# Side-chain swaps in a minibinder against a Flavobacterium RlpA-like protein

A lone phenylalanine is the only aromatic residue at the target site, a surface made largely of loops and rich in arginine and lysine. The site belongs to an RlpA-like double-psi beta-barrel domain-containing protein from Flavobacterium, and the binder is a 66-residue minibinder with three helices.

Target sequence: MRSWQCVLACSLALLLFGCGASKSKQNLLKSQAEISFYADSFEGKRTASGSTFRQREKTAAHRTLAFGTKLKVVNTKNGKSVVVTITDRGPSKKSRELDLSKSAFLEIAESTSIGILKAEIYIIN

Starting binder: MSEEERMRELARRYLEEEGGNDIDATMNLSFAALDRAGARGDDEAYEFYYAFRNALWEVEIERQQQ

Backbone model:
């Protein structure tokens, strides 16, 4: 009788660990996106979500995505990636998909001198 | 006069004449206008309201430092 309770408990534990599968669900948003970053003059300004913009935080602007959306941004030239949270509206031009905080951009950029990079963008669930 | 200075002058004028000098309320209207322009694909309106909200931000900082 007590061995059945141990079996059920082990099965329940396996289900709980299985819910945290090693790879999160990722939906491709765009396969070839042009990405830039905020000018330093934006430091301390209020974003469209009501937050305060900080270059050191991993955040981004998008024209229409819901605030709080998390994106994985993958630089297609070097394969480096960063996760950012949408907190603001923009960029102004539709041809540019995201503006990243400088810290997020520089984490994946080939060099400090580039102003635009090309990326694949995934929505993280 | 630069395009940014022209937008700041427009924002000051709007606040005085239409916005009741309420920067917070005017900023909220500009964000709502951005979202509506984005939803309907109106790129010209989107660019305008994006520049206008940036100008409101500069005016807010300017007034807080006086």
């Amino acid at each position: 009788m007590r061995s059945w309770q141990c079996v059920l408990a082990c099965s329940l534990a396996l289900l709980l660990f299985g819910c945290g599968a090693s790879k999160s669900k990722q939906n491709l948003l765009k396969s070839q996106a042009e990405i830039s970053f905020y000018a330093d003059s934006f430091e301390g300004k209020r974003t469209a979500s009501g937050s305060t913009f900080r270059q050191r935080e991993k955040t981004a602007a998008h024209r229409t995505l819901a605030f709080g959306t998390k994106l994985k941004v993958v630089n297609t030239k070097n394969g480096k990636s960063v996760v950012v949270t949408i907190t603001d509206r923009g960029p102004s031009k539709k041809s540019r998909e995201l503006d990243l905080s400088k810290s997020a951009f520089l984490e994946i950029a080939e060099s400090t001198s580039i102003g635009i990079l090309k990326a694949e963008i995934y929505i993280i669930n | 006069m630069s395009e940014e200075e022209r937008m700041r002058e427009l924002a000051r004028r709007y606040l005085e004449e239409e916005g009741g000098n309420d920067i917070d309320a005017t900023m909220n209207l500009s964000f709502a206008a951005l979202d509506r322009a984005g939803a309907r694909g109106d790129d010209e309106a989107y660019e305008f309201y994006y520049a206008f909200r940036n100008a409101l931000w500069e005016v807010e900082i300017e007034r807080q430092q006086q």

Every structure here, and every gain, loss or lack of change, is computed rather than measured. Each trial makes one or more swaps in the incumbent, the best binder so far, and is compared with it. Target residues are identified as such; all others belong to the binder.

## Helix 3 and the target loop around Gly90

Trial 1 combines Met27Gln in helix 2 with Tyr46Trp, Arg53Gly and Glu58Gln in helix 3. The starting binder has no reliable placement on the target, so the old residues have no assignable contacts. By the model, the variant is less likely to bind. It too lacks a dependable pose, leaving no structural explanation, and the starting binder is retained.

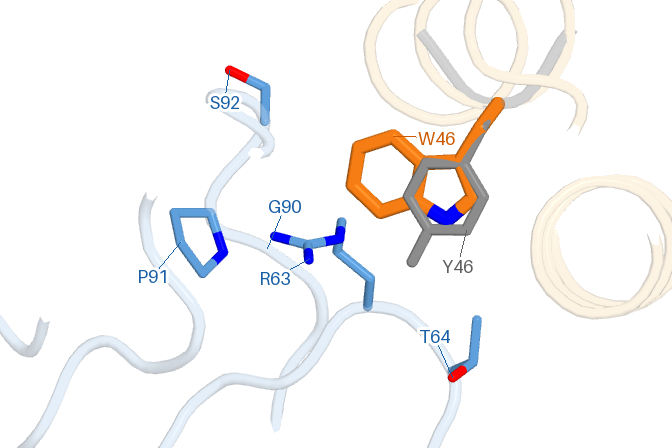
Tyr46Trp near target Arg63, Gly90 and Ser92, with the old binder laid onto the new pose, the old side chain gray, the new one orange and target residues blue. Each close-up shows one of several predicted models, with close polar atoms joined by dashes; the description keeps to bonds found in a majority of the models.

Trial 2 makes Tyr46Phe alone, removing the hydroxyl from a helix 3 ring whose contacts are undefined. The model finds this variant far more likely to bind, and it becomes the incumbent. The binder now adopts a well-defined pose, with Phe46 against target Arg63, Arg89, Gly90 and Ser92. A plain ring probably suits the loop backbone and the hydrocarbon portions of the arginines, where a hydroxyl might be buried without a partner.

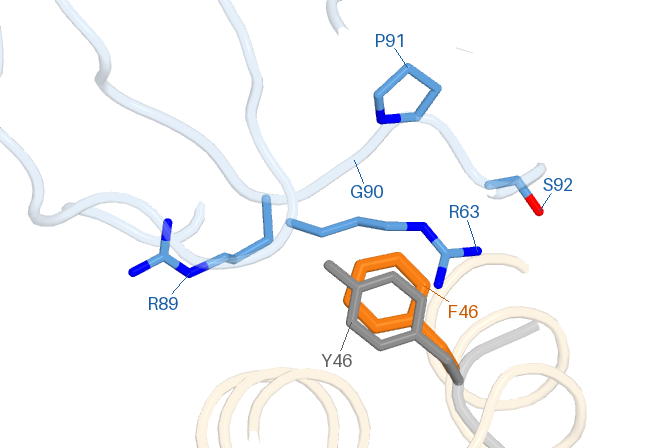
Tyr46Phe among target Arg63, Arg89, Gly90, Pro91 and Ser92.

Trial 3 applies the same chemistry one helical turn along, with Tyr50Phe. The tyrosine rests on target Gly90 and Ser92. Binding becomes less likely in the model. Phe50 keeps those contacts, and binder Glu47 gains packing and a salt bridge with target Lys93, so the contacts do not explain the decline. The hydroxyl may simply suit the polar surroundings here.

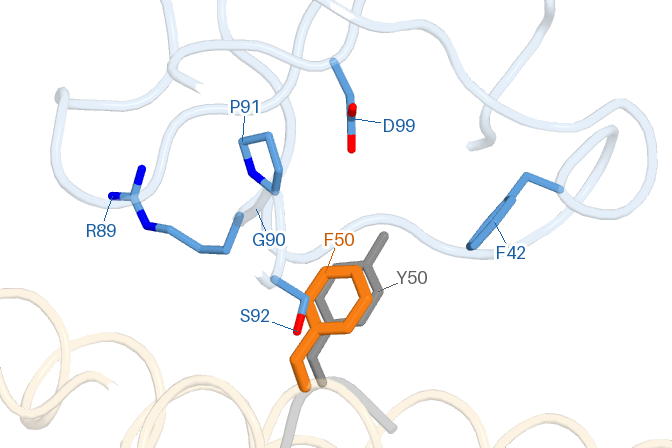
Tyr50Phe with target Phe42, Gly90, Pro91, Ser92 and Asp99.

## Helices 2 and 3 against target Ala48, Asp88 and Arg63

Trial 4 introduces Phe31Trp in helix 2, where the phenylalanine lies against target Thr47 and Ala48. The result is far less likely to bind, by the model. Trp31 keeps these partners and adds target Arg46, while binder Leu34 reaches target Arg89, but Phe46 loses its packing against target Ser92. The larger ring may shift the binder enough to spoil the fit elsewhere.

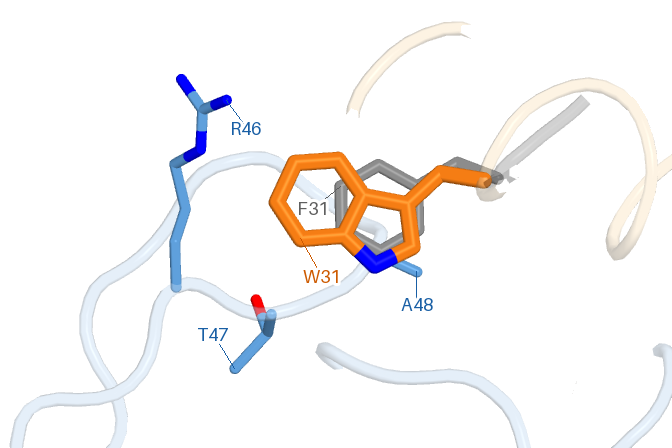
Phe31Trp beside target Arg46, Thr47 and Ala48.

Trial 5, Arg53Tyr, replaces a helix 3 residue that forms a salt bridge with target Asp88. The modelled likelihood of binding falls sharply, and the variant cannot be placed with confidence. A neutral ring cannot reproduce the charge pair, which probably helps fix the binder's position on this mostly basic surface.

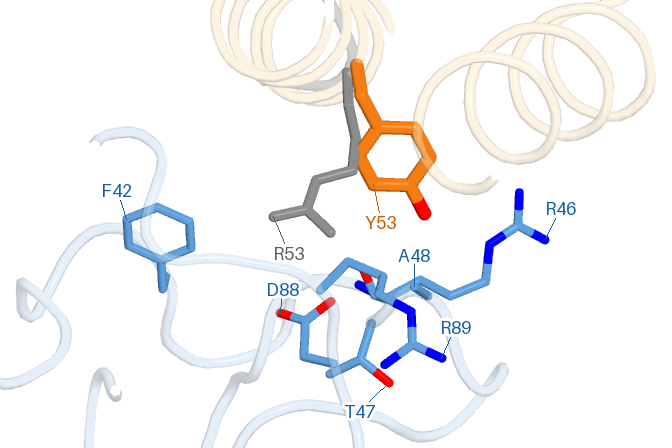
Arg53Tyr, laid onto the incumbent's pose, near target Phe42, Asp88 and Arg89.

Trial 6 changes helix 3 with Glu47Gln, Tyr50Met, Arg53Glu and Asn54Arg. In the incumbent, Glu47 grazes target Ser92 and Lys93, Tyr50 rests on target Gly90 and Ser92, Arg53 pairs with target Asp88, and Asn54 leans on target Phe42. The model rates the combination much less likely to bind and finds no settled pose. Repulsion between Glu53 and target Asp88 is one plausible cause, but the swaps cannot be separated.

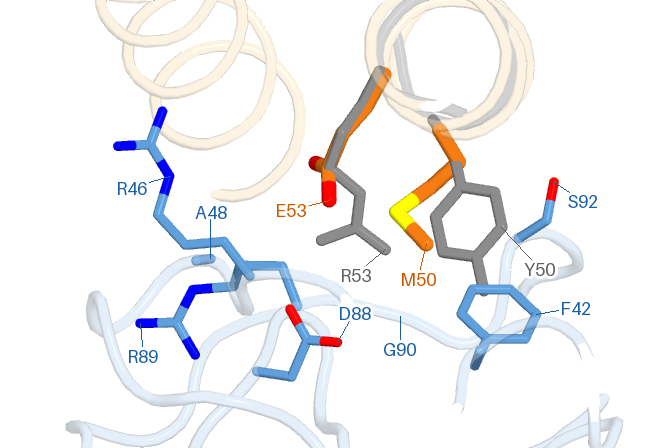
Tyr50Met and Arg53Glu, laid onto the incumbent's pose, with target Phe42, Asp88, Gly90 and Ser92.

Trial 7 brings together Asp35Trp and Gly38Leu in helix 2 and Asp43Trp and Ile61Asp in helix 3. Asp35 forms a salt bridge with target Arg89, and Asp43 forms one with target Arg63 while touching target Lys94. Gly38 makes only slight contact with target Arg63 and Thr64, as does Ile61 with target Lys45. Binding is predicted to be far less likely, and no trustworthy pose remains. Lost charge pairs and added bulk could both contribute.

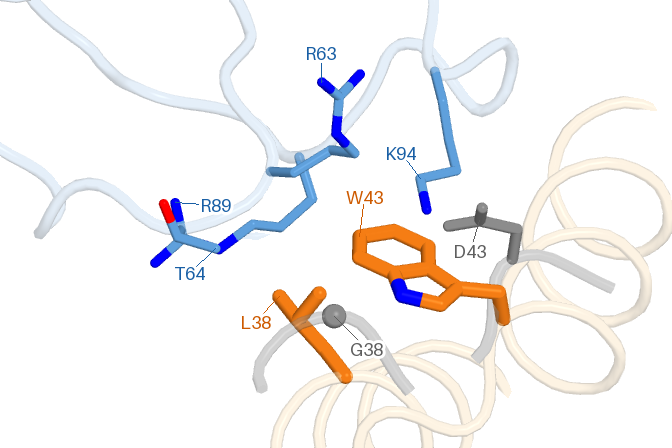
Asp43Trp and Gly38Leu near target Arg63, Thr64, Arg89 and Lys94.

## The target Phe42 patch and the wider binding face

Trial 8 makes Trp57Glu in helix 3, where the tryptophan covers target Phe42, Lys45 and Arg46. This design is less likely to bind, according to the model. Glu57 touches only target Lys45, although binder Glu60 gains a salt bridge with target Arg46. Complementary charge apparently does not make up for losing a ring against the target's phenylalanine.

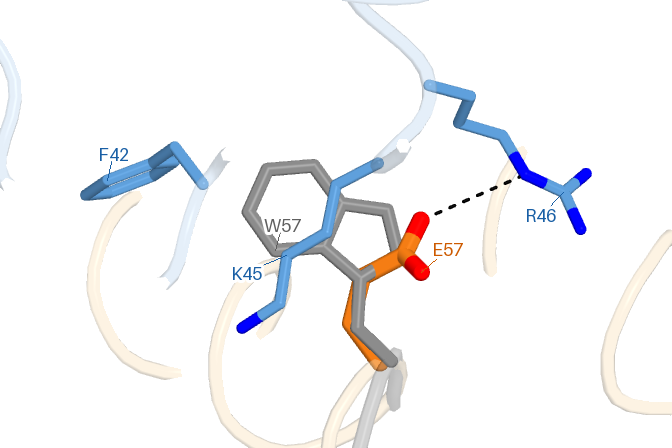
Trp57Glu facing target Phe42, Lys45 and Arg46.

Trial 9 combines Ala39Pro in helix 2 with Glu47Gln, Arg53Gln and Glu58Val in helix 3. Ala39 skims target Thr64, Glu47 skims target Ser92 and Lys93, Arg53 pairs with target Asp88, and Glu58 has no consistent partner. The computed chance of binding drops steeply, and the pose becomes uncertain. Proline may disturb helix 2, and Gln53 lacks the charge for a salt bridge, but neither effect is isolated.

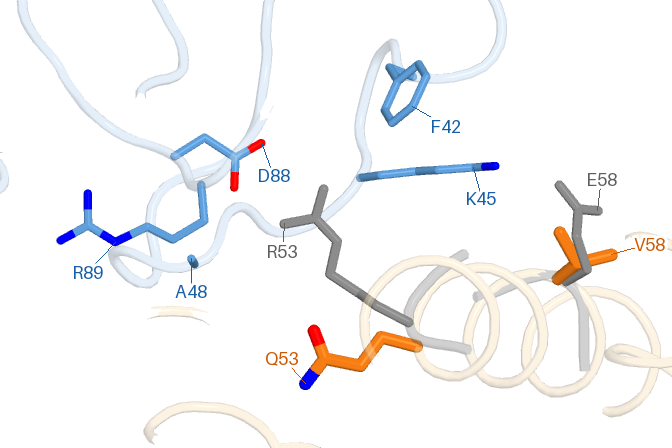
Arg53Gln and Glu58Val, laid onto the incumbent's pose, with target Phe42, Lys45 and Asp88.

Trial 10 makes Phe31Leu, Asp35Asn, Phe46Leu and Glu58Gln. Beforehand, Phe31 lies on target Thr47 and Ala48, Asp35 pairs with target Arg89, and Phe46 sits among target Arg63, Arg89, Gly90 and Ser92; Glu58 makes no lasting contact. By the model, this binder is far less likely to bind. It has no clear placement. Leucine may be a poor substitute for a flat ring at either position, though the other swaps could share the cost.

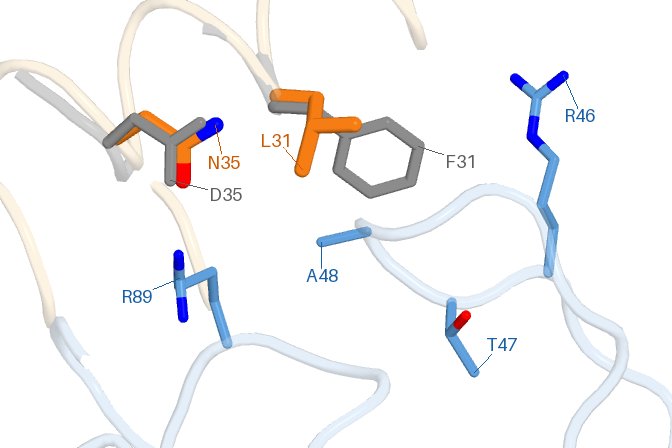
Phe31Leu and Asp35Asn, laid onto the incumbent's pose, near target Arg46, Thr47, Ala48 and Arg89.

Trial 11, Trp57Tyr, changes the ring that covers target Phe42, Lys45 and Arg46. The variant is far more likely to bind in the model, so Tyr57 joins Phe46 in the incumbent. Tyr57 still packs against target Phe42 and Lys45 and now forms a hydrogen bond to the backbone of target Arg46. Elsewhere, binder Asp24 gains a backbone hydrogen bond with target Arg46, Leu34 meets target Arg89, and Glu47 settles against target Lys93. A smaller ring with a well-placed hydroxyl probably lets both helices seat more closely.

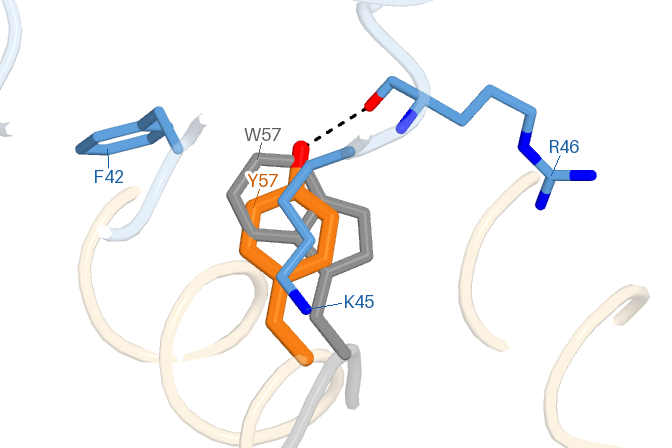
Trp57Tyr facing target Phe42, Lys45 and Arg46.

Trial 12 makes Phe31Ala in helix 2, where the ring now spans target Arg46, Thr47 and Ala48. The model judges binding much less likely and no longer gives a reliable pose. A methyl group presumably leaves this stretch uncovered. Together with the tryptophan result, this suggests a narrow size preference at position 31.

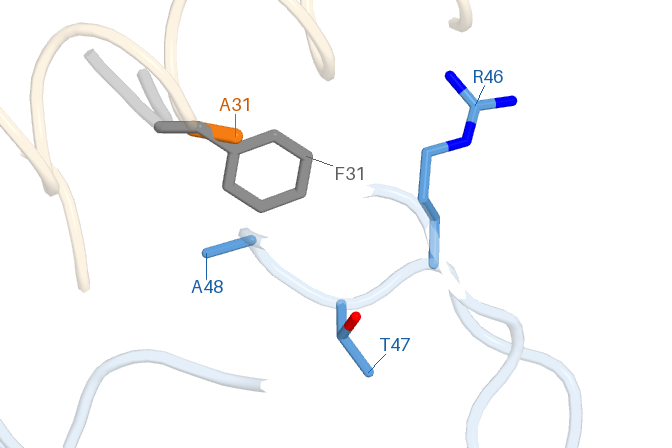
Phe31Ala beside target Arg46, Thr47 and Ala48.

Trial 13 combines Arg6Glu, Met27Leu, Phe46Trp and Tyr57Gln. Arg6, in helix 1, has no regular target contact, and Met27 only brushes target Arg46. Phe46 sits among target Arg63, Arg89, Gly90 and Ser92, while Tyr57 engages target Phe42, Lys45 and the Arg46 backbone. Binding is far less likely by the model, which cannot place the variant securely. Crowding at position 46 and loss of the ring at 57 are both reasonable explanations that this trial cannot tell apart.

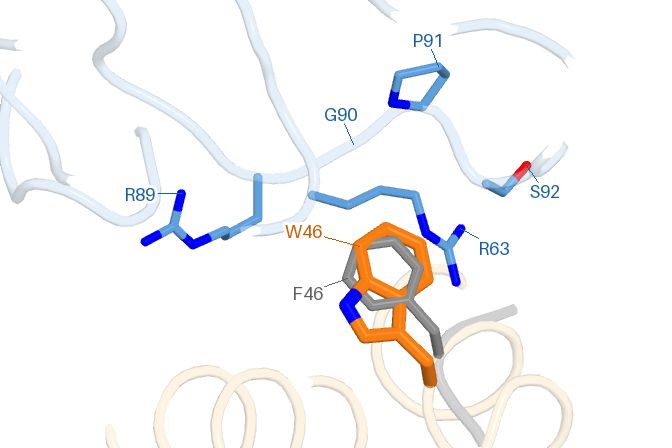
Phe46Trp among target Arg63, Arg89, Gly90, Pro91 and Ser92.

## Positions flanking the aromatic contacts

Trial 14, Val59Ile, enlarges a helix 3 residue that has no stable contact with the target. The modelled likelihood of binding is about the same, and the incumbent stays. Ile59 likewise finds no partner, which probably explains the tolerance. Binder Glu47 loses its packing against target Lys93 at no evident cost.

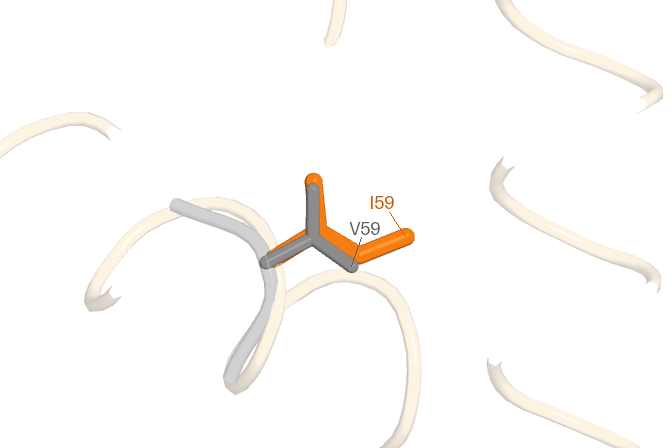
Val59Ile, with no target residue close enough to be drawn.

Trial 15 makes Glu47Leu in helix 3, where the glutamate both lies against target Lys93 and forms a salt bridge with it. The model makes this variant far less likely to bind. Leu47 rests on target Ser92 instead; binder Asp43 gains a salt bridge with target Lys94, and Leu34 loses its packing against target Arg89. Since trial 14 tolerates the loss of packing alone, the charge is probably what matters at position 47.

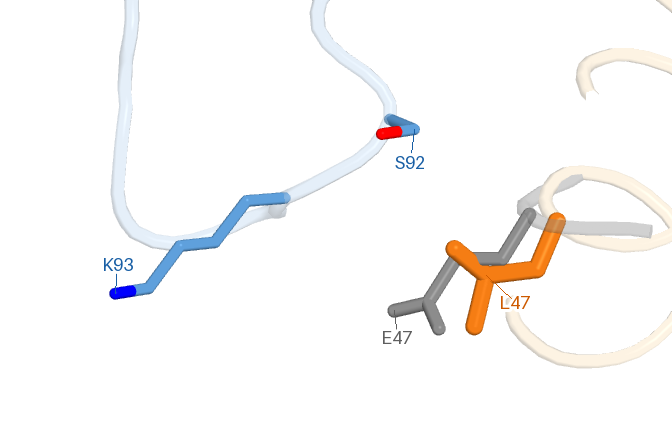
Glu47Leu next to target Ser92 and Lys93.

Trial 16, Asp35Thr, replaces the helix 2 residue that forms a salt bridge with target Arg89. By the model, binding is about as likely as before, and the incumbent is unchanged. Thr35 makes only glancing contact with that arginine. The bridge appears dispensable, perhaps because its attraction is offset by the cost of stripping water from the charges.

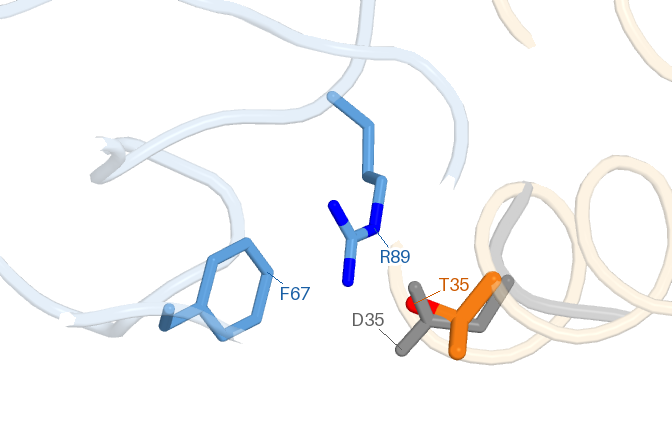
Asp35Thr near target Phe67 and Arg89.

Trial 17 introduces Ala39Gln in helix 2, where the alanine just reaches target Thr64. The predicted likelihood of binding hardly moves, and the swap is not kept. Gln39 lies against target Thr64 and forms a hydrogen bond to its backbone. Holding a flexible side chain still may cost about as much as these contacts return.

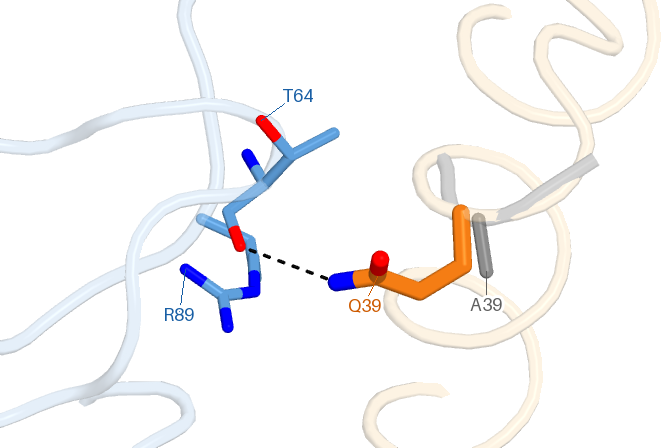
Ala39Gln near target Thr64 and Arg89.

Trial 18 combines Gly19Ala in a loop, Met27Leu and Asp35Thr in helix 2, and Ile61Val in helix 3. Gly19 has no persistent target contact, Met27 brushes target Arg46, Asp35 pairs with target Arg89, and Ile61 grazes target Lys45. The combination is more likely to bind, by the model, and all four swaps enter the incumbent. Ala19 still has no partner, Leu27, Thr35 and Val61 touch the same target residues only lightly, and Glu47 loses packing against target Lys93 while keeping the salt bridge. The contacts do not account for the gain. Replacing flexible glycine and methionine might steady the binder, but no single swap can be credited.

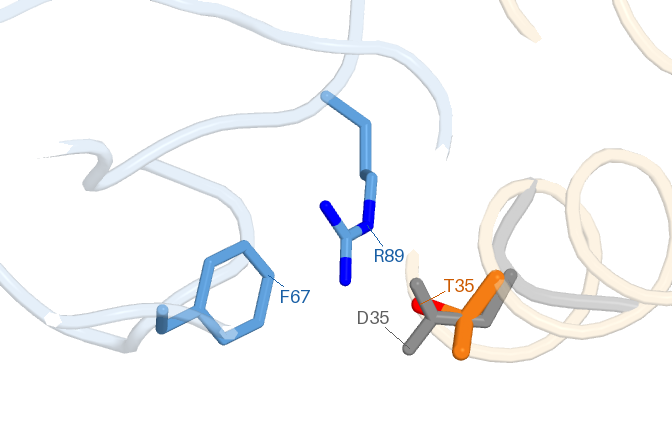
Asp35Thr, one of this trial's swaps, with target Phe67 and Arg89.

Trial 19 makes Val61Glu toward the end of helix 3, where the valine scarcely meets target Lys45. The model sees little change in the likelihood of binding, so Val61 stays. Glu61 does form a salt bridge with target Lys45, but a charge pair at the edge of the interface is probably screened by water.

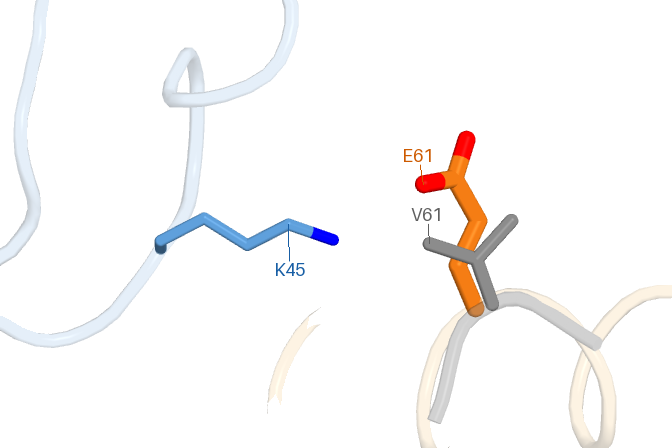
Val61Glu beside target Lys45.

## The interface as a whole

The best design is the one from trial 18, which carries Gly19Ala, Met27Leu, Asp35Thr, Tyr46Phe, Trp57Tyr and Ile61Val. By the model, it is far more likely to bind than the starting binder, and its interface is predicted with confidence.

Final binder: MSEEERMRELARRYLEEEAGNDIDATLNLSFAALTRAGARGDDEAFEFYYAFRNALYEVEVERQQQ

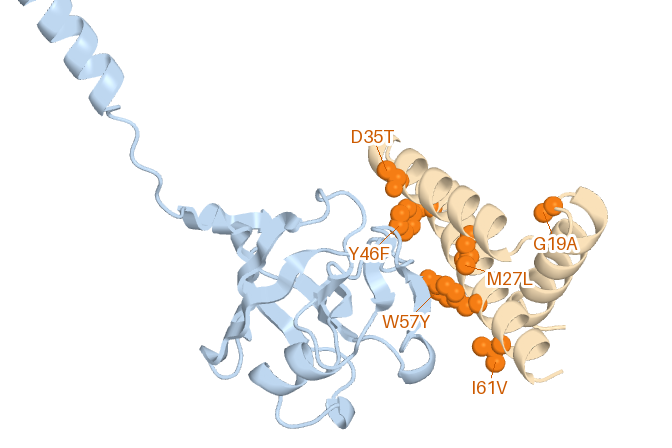
The final complex, with the target pale blue, the binder pale orange and the side chains that differ from the start as orange spheres.

The predictions favor a face of closely fitted aromatic rings on helices 2 and 3. Phenylalanine is preferred at position 46, against target Arg63, Arg89, Gly90 and Ser92, and at position 31, across target Arg46, Thr47 and Ala48. Tyrosine is preferred at position 50, over target Gly90, Pro91 and Ser92, and at position 57, where it meets target Phe42 and Lys45 and bonds to the target Arg46 backbone.

Around these rings, the predictions favor Arg53 opposite target Asp88 and Glu47 opposite target Lys93. The modelled interface also pairs binder Asp43 with target Arg63, and binder Asp24 and Asn28 with target Arg46, although no trial tests those positions alone. Salt bridges from positions 35 and 61, and a hydrogen bond from position 39, make little predicted difference.

The changes to avoid, by the model, are enlarging or removing the ring at 31, adding a hydroxyl at 46 or removing it at 50, trading the ring at 57 for an acid, and replacing the charges at 47 and 53 with hydrophobic or aromatic side chains.